Designing a minibinder against a Streptomyces recombinase family protein

The target is a recombinase family protein from Streptomyces, possibly just one domain of it.

Target sequence: MTRLPTLPPRATRPADRRSGARAGRPPVHTGGGLLREAMSAQDLRALREAQLNRALQHLDASGTTVRVGCYALVGPGGDPGVRLRETRALANRLGWAPGPRLVTYDSTGMTDPLIRPQLARLLAAIGREDIHGIVTVSRTDITDFPTAYLDVLAAVQARGGFLALARDETGL

The site is largely helical, with target residues L34 to R54 forming one side and T147 to R159 the other. The binder has 69 residues and two helices.

Starting binder: KKKKKKKKKYLKKQRENLINHIKIIIFFLEIKKKGGGSPKYIKKIKKLLEFYKKQLKKVEKKLKEVEKQ

Predicted starting complex, target first:
């Protein structure tokens, strides 16, 4: 049993603010304030890691080889190669098999992450059980906006999958 | 008729998203209870859950109104 650090109840979005919110709209104080107060970067990490661990325990119990897709988000005209190699390296270290032709990227993060073509393709592959999870370098390959990040974790969980990060939500 | 069909599709998508949020918050609540989370913090998560449940009821009511037409 590993003891997790207690999260401060009033931590406003810790240190990850340098990647601005892509939707550009500040959270509203009533409903949005409640989510912000409940879901710090450390809480998002705990949720993602618990989702990951539950999925891995399930696959281990069934004797299933873990298969993953690798994903990066880059700017327009950007080269995803370094980030995608980092995701492959993580998967290799963890003994996770690559899904065939499921190493991919999107070149814009200005839209809802759930409608990005290549991320959506990987989510569909989780739903078909062609892969069991998605590997990225960091949270910034998904979104810096906490509500949109929770949307993605919820979509992954609804399909029985996981999200793994080479660099967790609390690190720089 | 196309306006009604587009509104119905939008509401169904909204409903699905809210259901998924409710499920992941329930999962999170289970984690915090097992991890010995403080009663005050668990109460905050339960308030968040009730907020999304109320939003889901609103969307389901709107869907029933659209389907009655």
């Amino acid at each position: 049993m590993t003891r997790l650090p207690t999260l401060p109840p009033r931590a406003t979005r810790p240190a990850d603010r340098r990647s601005g919110a892509r939707a550009g709209r500040p959270p509203v104080h009533t409903g949005g304030g409640l989510l912000r107060e409940a879901m710090s970067a450390q809480d998002l990490r705990a949720l993602r890691e618990a989702q990951l661990n539950r999925a891995l325990q399930h696959l281990d119990a069934s004797g299933t080889t873990v298969r993953v897709g690798c994903y990066a988000l880059v700017g327009p005209g950007g080269d995803p190669g370094v980030r995608l190699r980092e995701t492959r390296a993580l998967a290799n270290r963890l003994g996770w098999a690559p899904g065939p032709r499921l190493v991919t990227y999107d070149s814009t993060g200005m839209t809802d992450p759930l409608i990005r073509p290549q991320l959506a393709r990987l989510l569909a592959a989780i739903g078909r059980e062609d892969i069991h999870g998605i590997v990225t370098v960091s949270r910034t390959d998904i979104t810096d906006f906490p509500t949109a990040y929770l949307d993605v974790l919820a979509a992954v969980q609804a399909r029985g999958g996981f999200l793994a990060l080479a660099r967790d939500e609390t690190g720089l | 008729k196309k306006k009604k069909k587009k509104k119905k599709k939008y509401l169904k998508k909204q409903r699905e998203n809210l259901i998924n949020h409710i499920k992941i918050i329930i999962f999170f609540l289970e984690i915090k209870k097992k991890g010995g989370g403080s009663p005050k913090y668990i109460k905050k998560i339960k308030k968040l859950l009730e907020f999304y449940k109320k939003q889901l009821k609103k969307v389901e009511k709107k869907l029933k109104e659209v389907e009655k037409q």

All structures and binding effects here are computed estimates, untested by experiment. Each mutant carries swaps in the binder and is compared with the template, the best design so far.

The first mutant is Y41S, in helix 2. The tyrosine hydrogen-bonds to the target's D43 and A38 backbone. The change is predicted to increase affinity greatly, and this becomes the template. Serine makes no steady contact, so the contacts do not explain the gain; perhaps the bulky ring fits poorly.

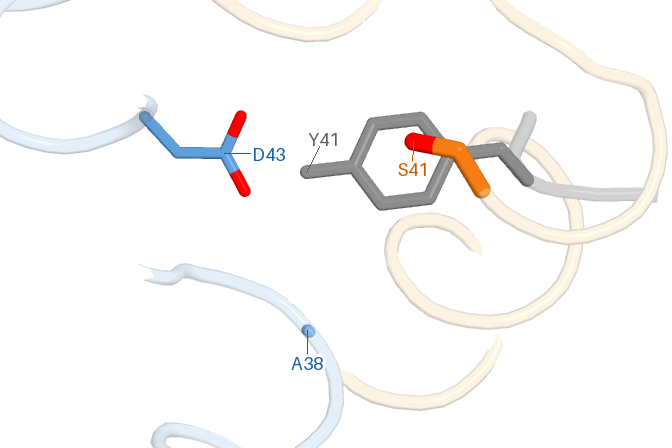
Y41S beside target A38 and D43, with the old side chain gray, the new one orange and target residues blue. Only one of the repeated predictions is pictured each time, with dashes for its possible hydrogen bonds; the text counts only contacts that most of the models share.

N17R replaces a helix 1 asparagine resting on target H29. Grafting it onto the template improves the modelled grip, and it is kept. Arginine forms a salt bridge with target D112 and lies against L114, suggesting that a long, positive side chain suits this spot.

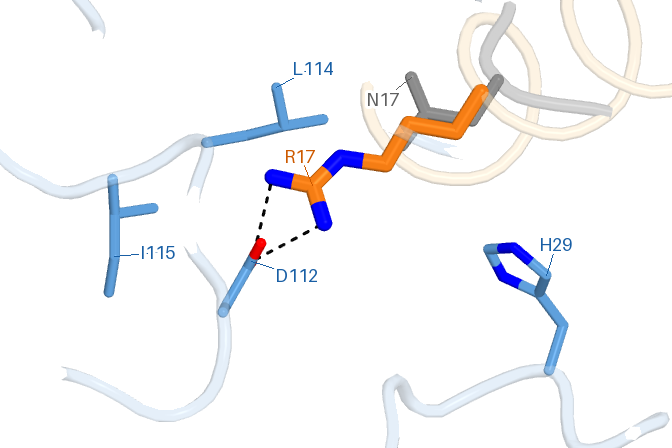
N17R with target H29, D112 and L114.

The next mutant combines F27D, I45L and L48Q. F27 lies against target L47, A50, Q51 and Q157, I45 grazes A38, and L48 covers L34, L35 and A38. The combination seems to hurt predicted binding badly. Aspartate retains only a hydrogen bond to target Q157, and glutamine moves to M39. Stripping two hydrophobic patches is the likely cost.

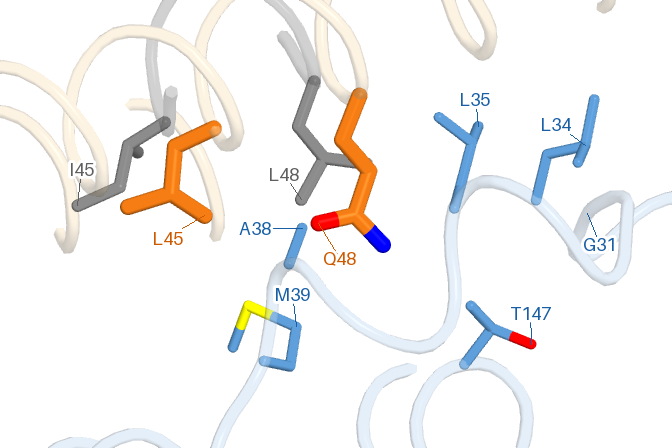
L48Q and I45L with target L34, L35, A38 and M39.

Q14E, I24A and V59T come together. Q14 touches target V28, I24 contacts L47, L150, L153, A154 and Q157, and V59 has no steady partner. Given these swaps, the binder is expected to bind better, and all three are kept. Alanine touches only target A154, while binder N20 gains A158. A smaller residue may let helix 1 settle closer, though no swap is tested alone.

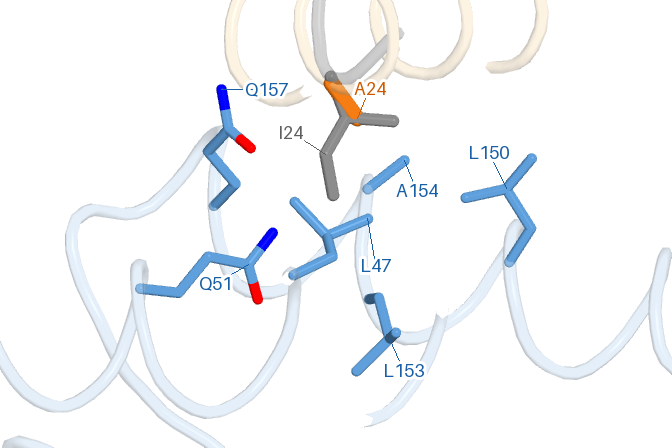
I24A with target L47, L150, L153, A154 and Q157.

K32H replaces the helix 1 lysine that forms a salt bridge with target D43. The predicted interface becomes much weaker, and no reliable binding arrangement emerges. Histidine, shorter and mostly uncharged, probably cannot sustain the bridge.

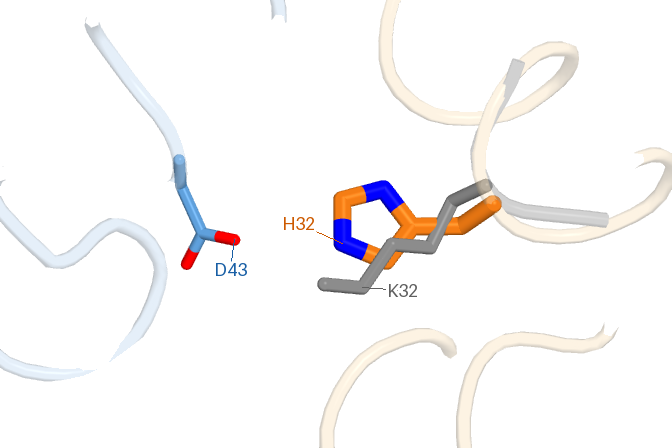
K32H near target D43, with the mutant laid onto the template's pose.

I25F, K44L and F51S alter residues touching, respectively, target L150, A38, and the T30, G31 and L34 patch. Once they are introduced, the computed interaction weakens sharply. The binder sits differently, with F25 adding target A154, L44 adding M39 and S51 losing steady contact. Removing the ring at position 51 is one plausible cause.

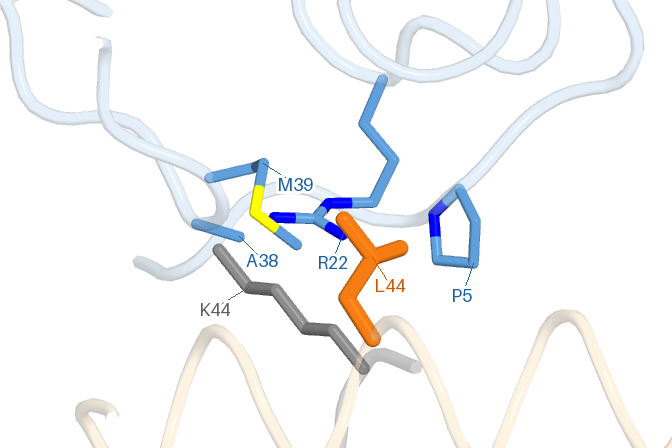
K44L with target A38 and M39, the old binder laid onto the new pose.

K32R, K44E and F51Q change the partners of target D43, A38 and the patch around G31. Predicted affinity falls greatly. Arginine preserves the D43 bridge and glutamate hydrogen-bonds to target T147, but glutamine finds no steady partner. The binder shifts, and its R17 loses target D112 and L114. Again, the missing ring may matter.

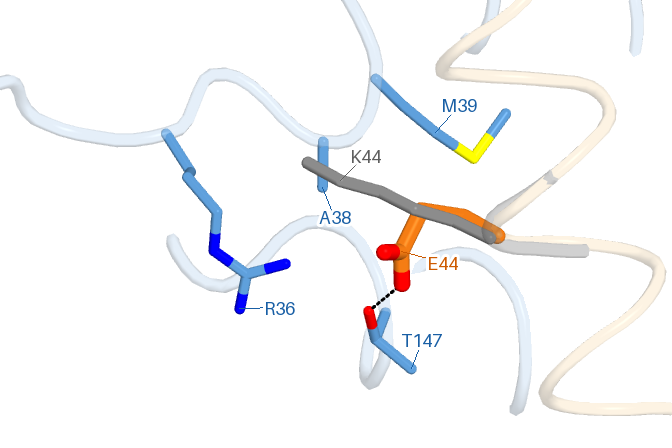
K44E with target A38, M39 and T147, the old binder laid onto the new pose.

A24K replaces the alanine facing target A154. It loosens the modelled grip drastically, leaving no dependable placement of the binder. A long, charged side chain probably cannot fit this tight, mostly nonpolar space.

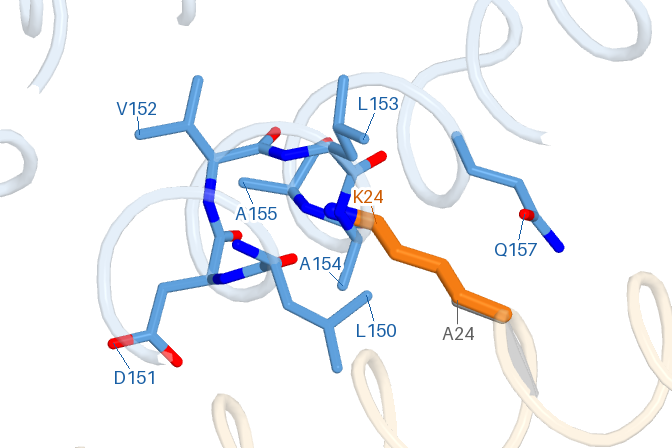
A24K near target L150, L153 and A154, with the mutant laid onto the template's pose.

Another mutant carries F27L, I45L and Y52K. F27 spans target L47, A50, Q51, R54 and Q157, while I45 brushes A38 and Y52 brushes V28, T147 and L150. These swaps appear to hurt predicted binding. L27 keeps only target L47 and R54, L45 meets M39, and K52 has no steady contact. Leucine may be too small to replace the ring.

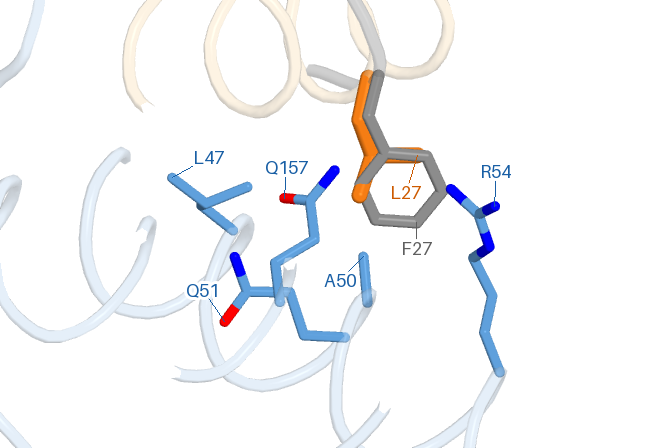
F27L with target L47, A50, Q51, R54 and Q157.

F27I, K44R and I45L change the same ring and two residues beside target A38. This binder is expected to bind far worse. R44 stays on A38 and L45 reaches target M39, but I27 only skims Q157, and binder I31 loses target A50. Hydrophobicity alone seems insufficient at position 27.

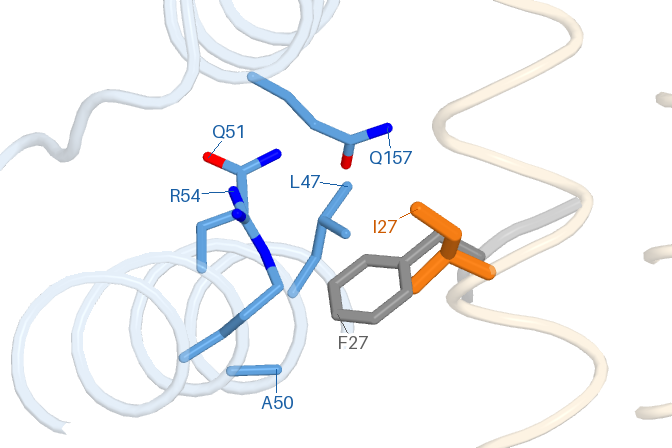
F27I with target L47, A50, Q51, R54 and Q157.

A24L enlarges the residue opposite target A154. Under this swap, the computed interface becomes weaker. Leucine adds target L47, L153 and Q157, yet binder I25 loses target L150. The extra bulk may prop the helix away, so more contacts need not mean a better fit.

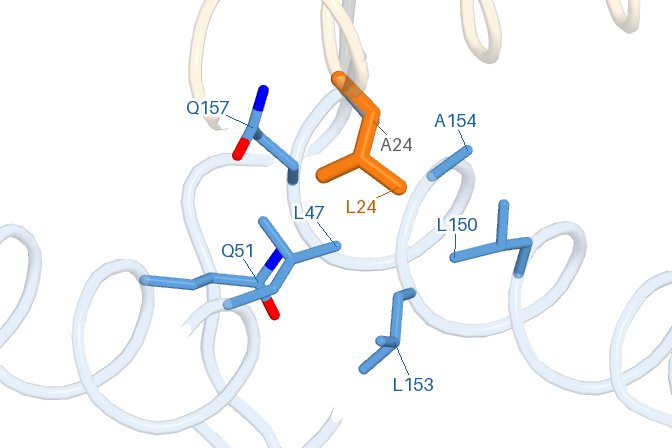
A24L with target L47, L150, L153, A154 and Q157.

I25M, I45F and F51T replace residues on target L150, near A38 and on the G31 patch. With them, the predicted interaction weakens greatly. No trustworthy complex emerges, so contacts cannot apportion the loss, though this is another mutant lacking F51.

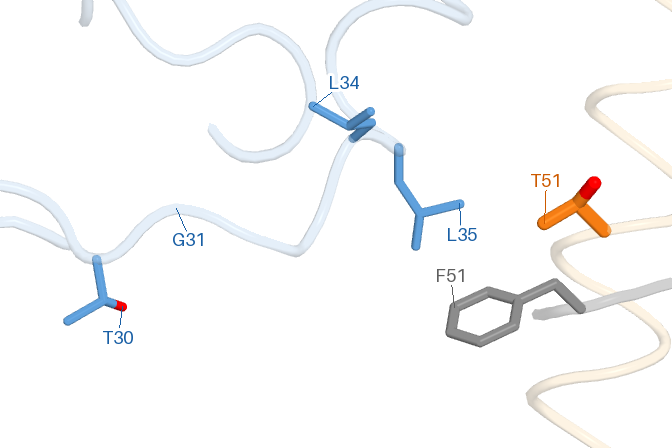
F51T with target T30, G31, L34 and L35.

A24L returns with F27W and I45T, at positions facing target A154, the surface from L47 to Q157, and A38. Together they decrease predicted affinity greatly. Tryptophan keeps the phenylalanine's partners and threonine still grazes A38, but binder N20 loses target A158 and binder I25 loses target L150. Two enlarged neighbors may crowd the interface.

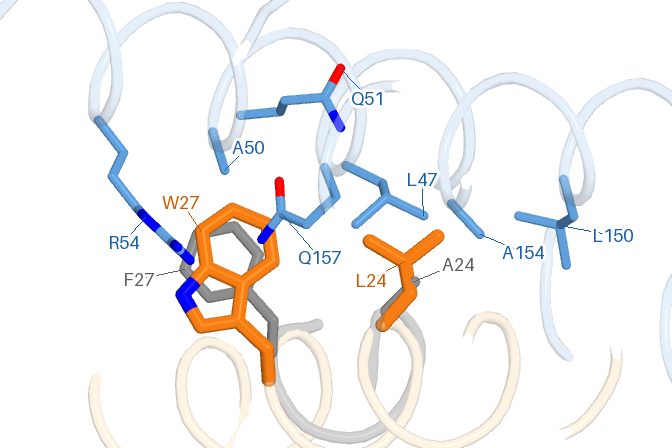
F27W and A24L with target L47, R54, A154 and Q157.

N20L, A24V and F51M come next. N20 touches target A154 and A158, A24 touches A154, and F51 covers T30, G31 and L34. The modelled grip loosens. L20 gives up A154, M51 gives up T30, and V24 adds target L47 and Q157. Binder R17 and I25 lose their partners, possibly reflecting crowding at position 24.

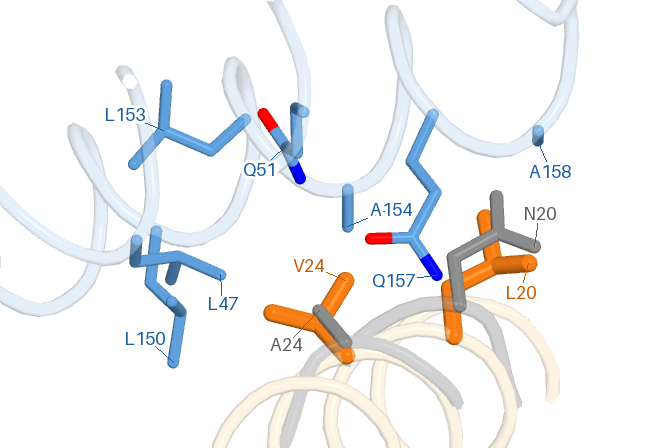
A24V and N20L with target L47, A154, Q157 and A158.

H21V is combined with S41K and K64A. H21, in helix 1, lies on target L150 and D151 and hydrogen-bonds to the latter; S41 and K64 have no steady partners. The swaps seem to help predicted binding, and this becomes the template. Valine contacts target L150, D151 and A154, while K41 forms a salt bridge with D43 and a hydrogen bond to the A38 backbone. The binder shifts, moving its R17 from target D112 to D151. Compact packing and charge pairing may both contribute.

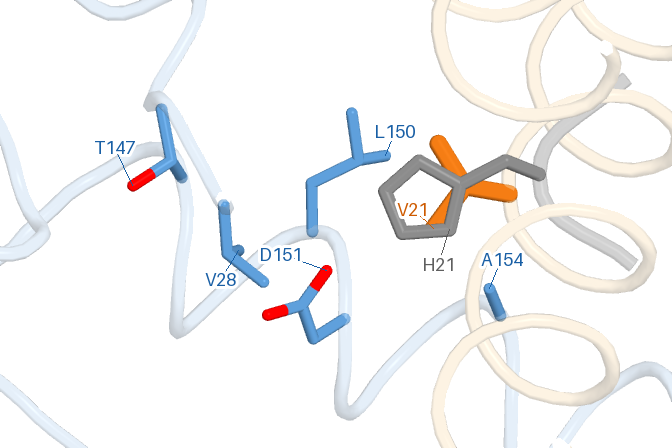
H21V with target L150, D151 and A154.

I25P, F27N and Q55V replace the residue on target L150, the ring beside target L47 and a residue without steady contact. This mutant is expected to bind far worse, and no reliable arrangement is found. Proline probably disrupts helix 1, while asparagine offers little hydrophobic surface.

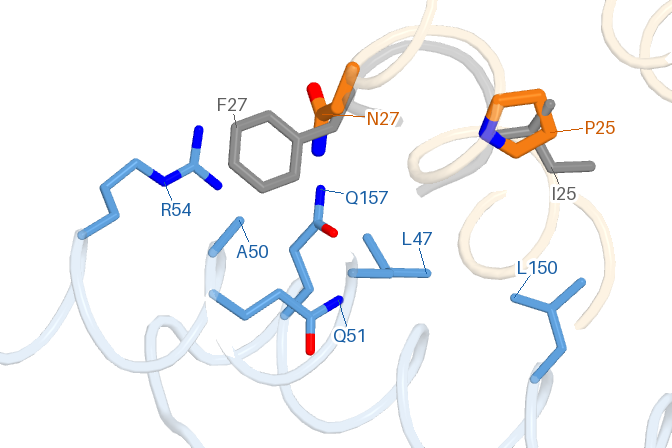
F27N and I25P near target L47, R54, L150 and Q157, with the mutant laid onto the template's pose.

Y10H, R17Y and K44Q alter residues that touch target A21, bridge to D151, and rest on E37 and A38, respectively. The predicted interface becomes weaker. The binder shifts, H10 loses steady contact, Y17 moves to target L114 and Q44 keeps only A38. Removing positive charges near acidic target residues may be responsible.

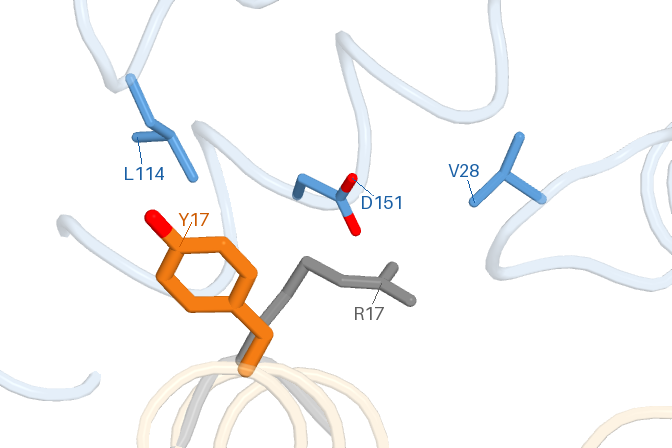
R17Y with target V28, L114 and D151.

The best design overall is the template carrying Q14E, N17R, H21V, I24A, Y41K, V59T and K64A. It is predicted to bind far better than the starting binder, with a confidently modelled interface.

Final binder: KKKKKKKKKYLKKERERLINVIKAIIFFLEIKKKGGGSPKKIKKIKKLLEFYKKQLKKTEKKLAEVEKQ

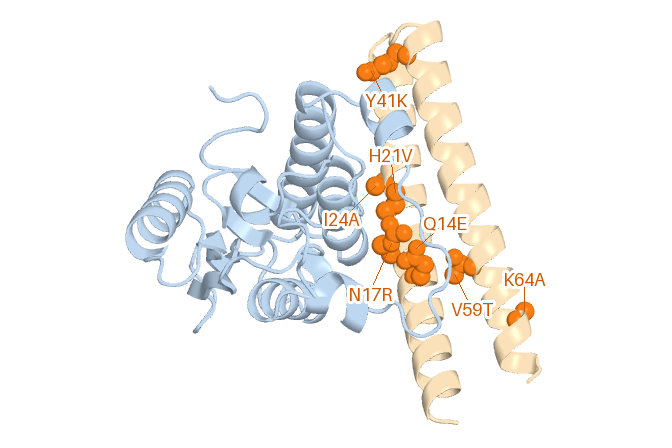
The final complex, with the target pale blue, the binder pale orange and side chains that differ from the start as orange spheres.

For this target, the predictions favor a hydrophobic core that lets the binder sit close. In helix 1, that means compact V21 and A24 against target A154, I25 on target L150, and F27 across target L47, A50, Q51, R54 and Q157. Binder F28 and I31, never varied, extend this surface. In helix 2, L48 and F51 cover the area around target L34. Long, positive side chains suit the edges, with binder R17 pairing with target D151, and binder K32 and K41 with target D43.

The predictions disfavor leucine or lysine at binder position 24, histidine at 32 and tyrosine at 41. Every mutant replacing binder I25, F27, K44, L48 or F51 also fares worse, although each carries several swaps, so the case for keeping those residues is less direct.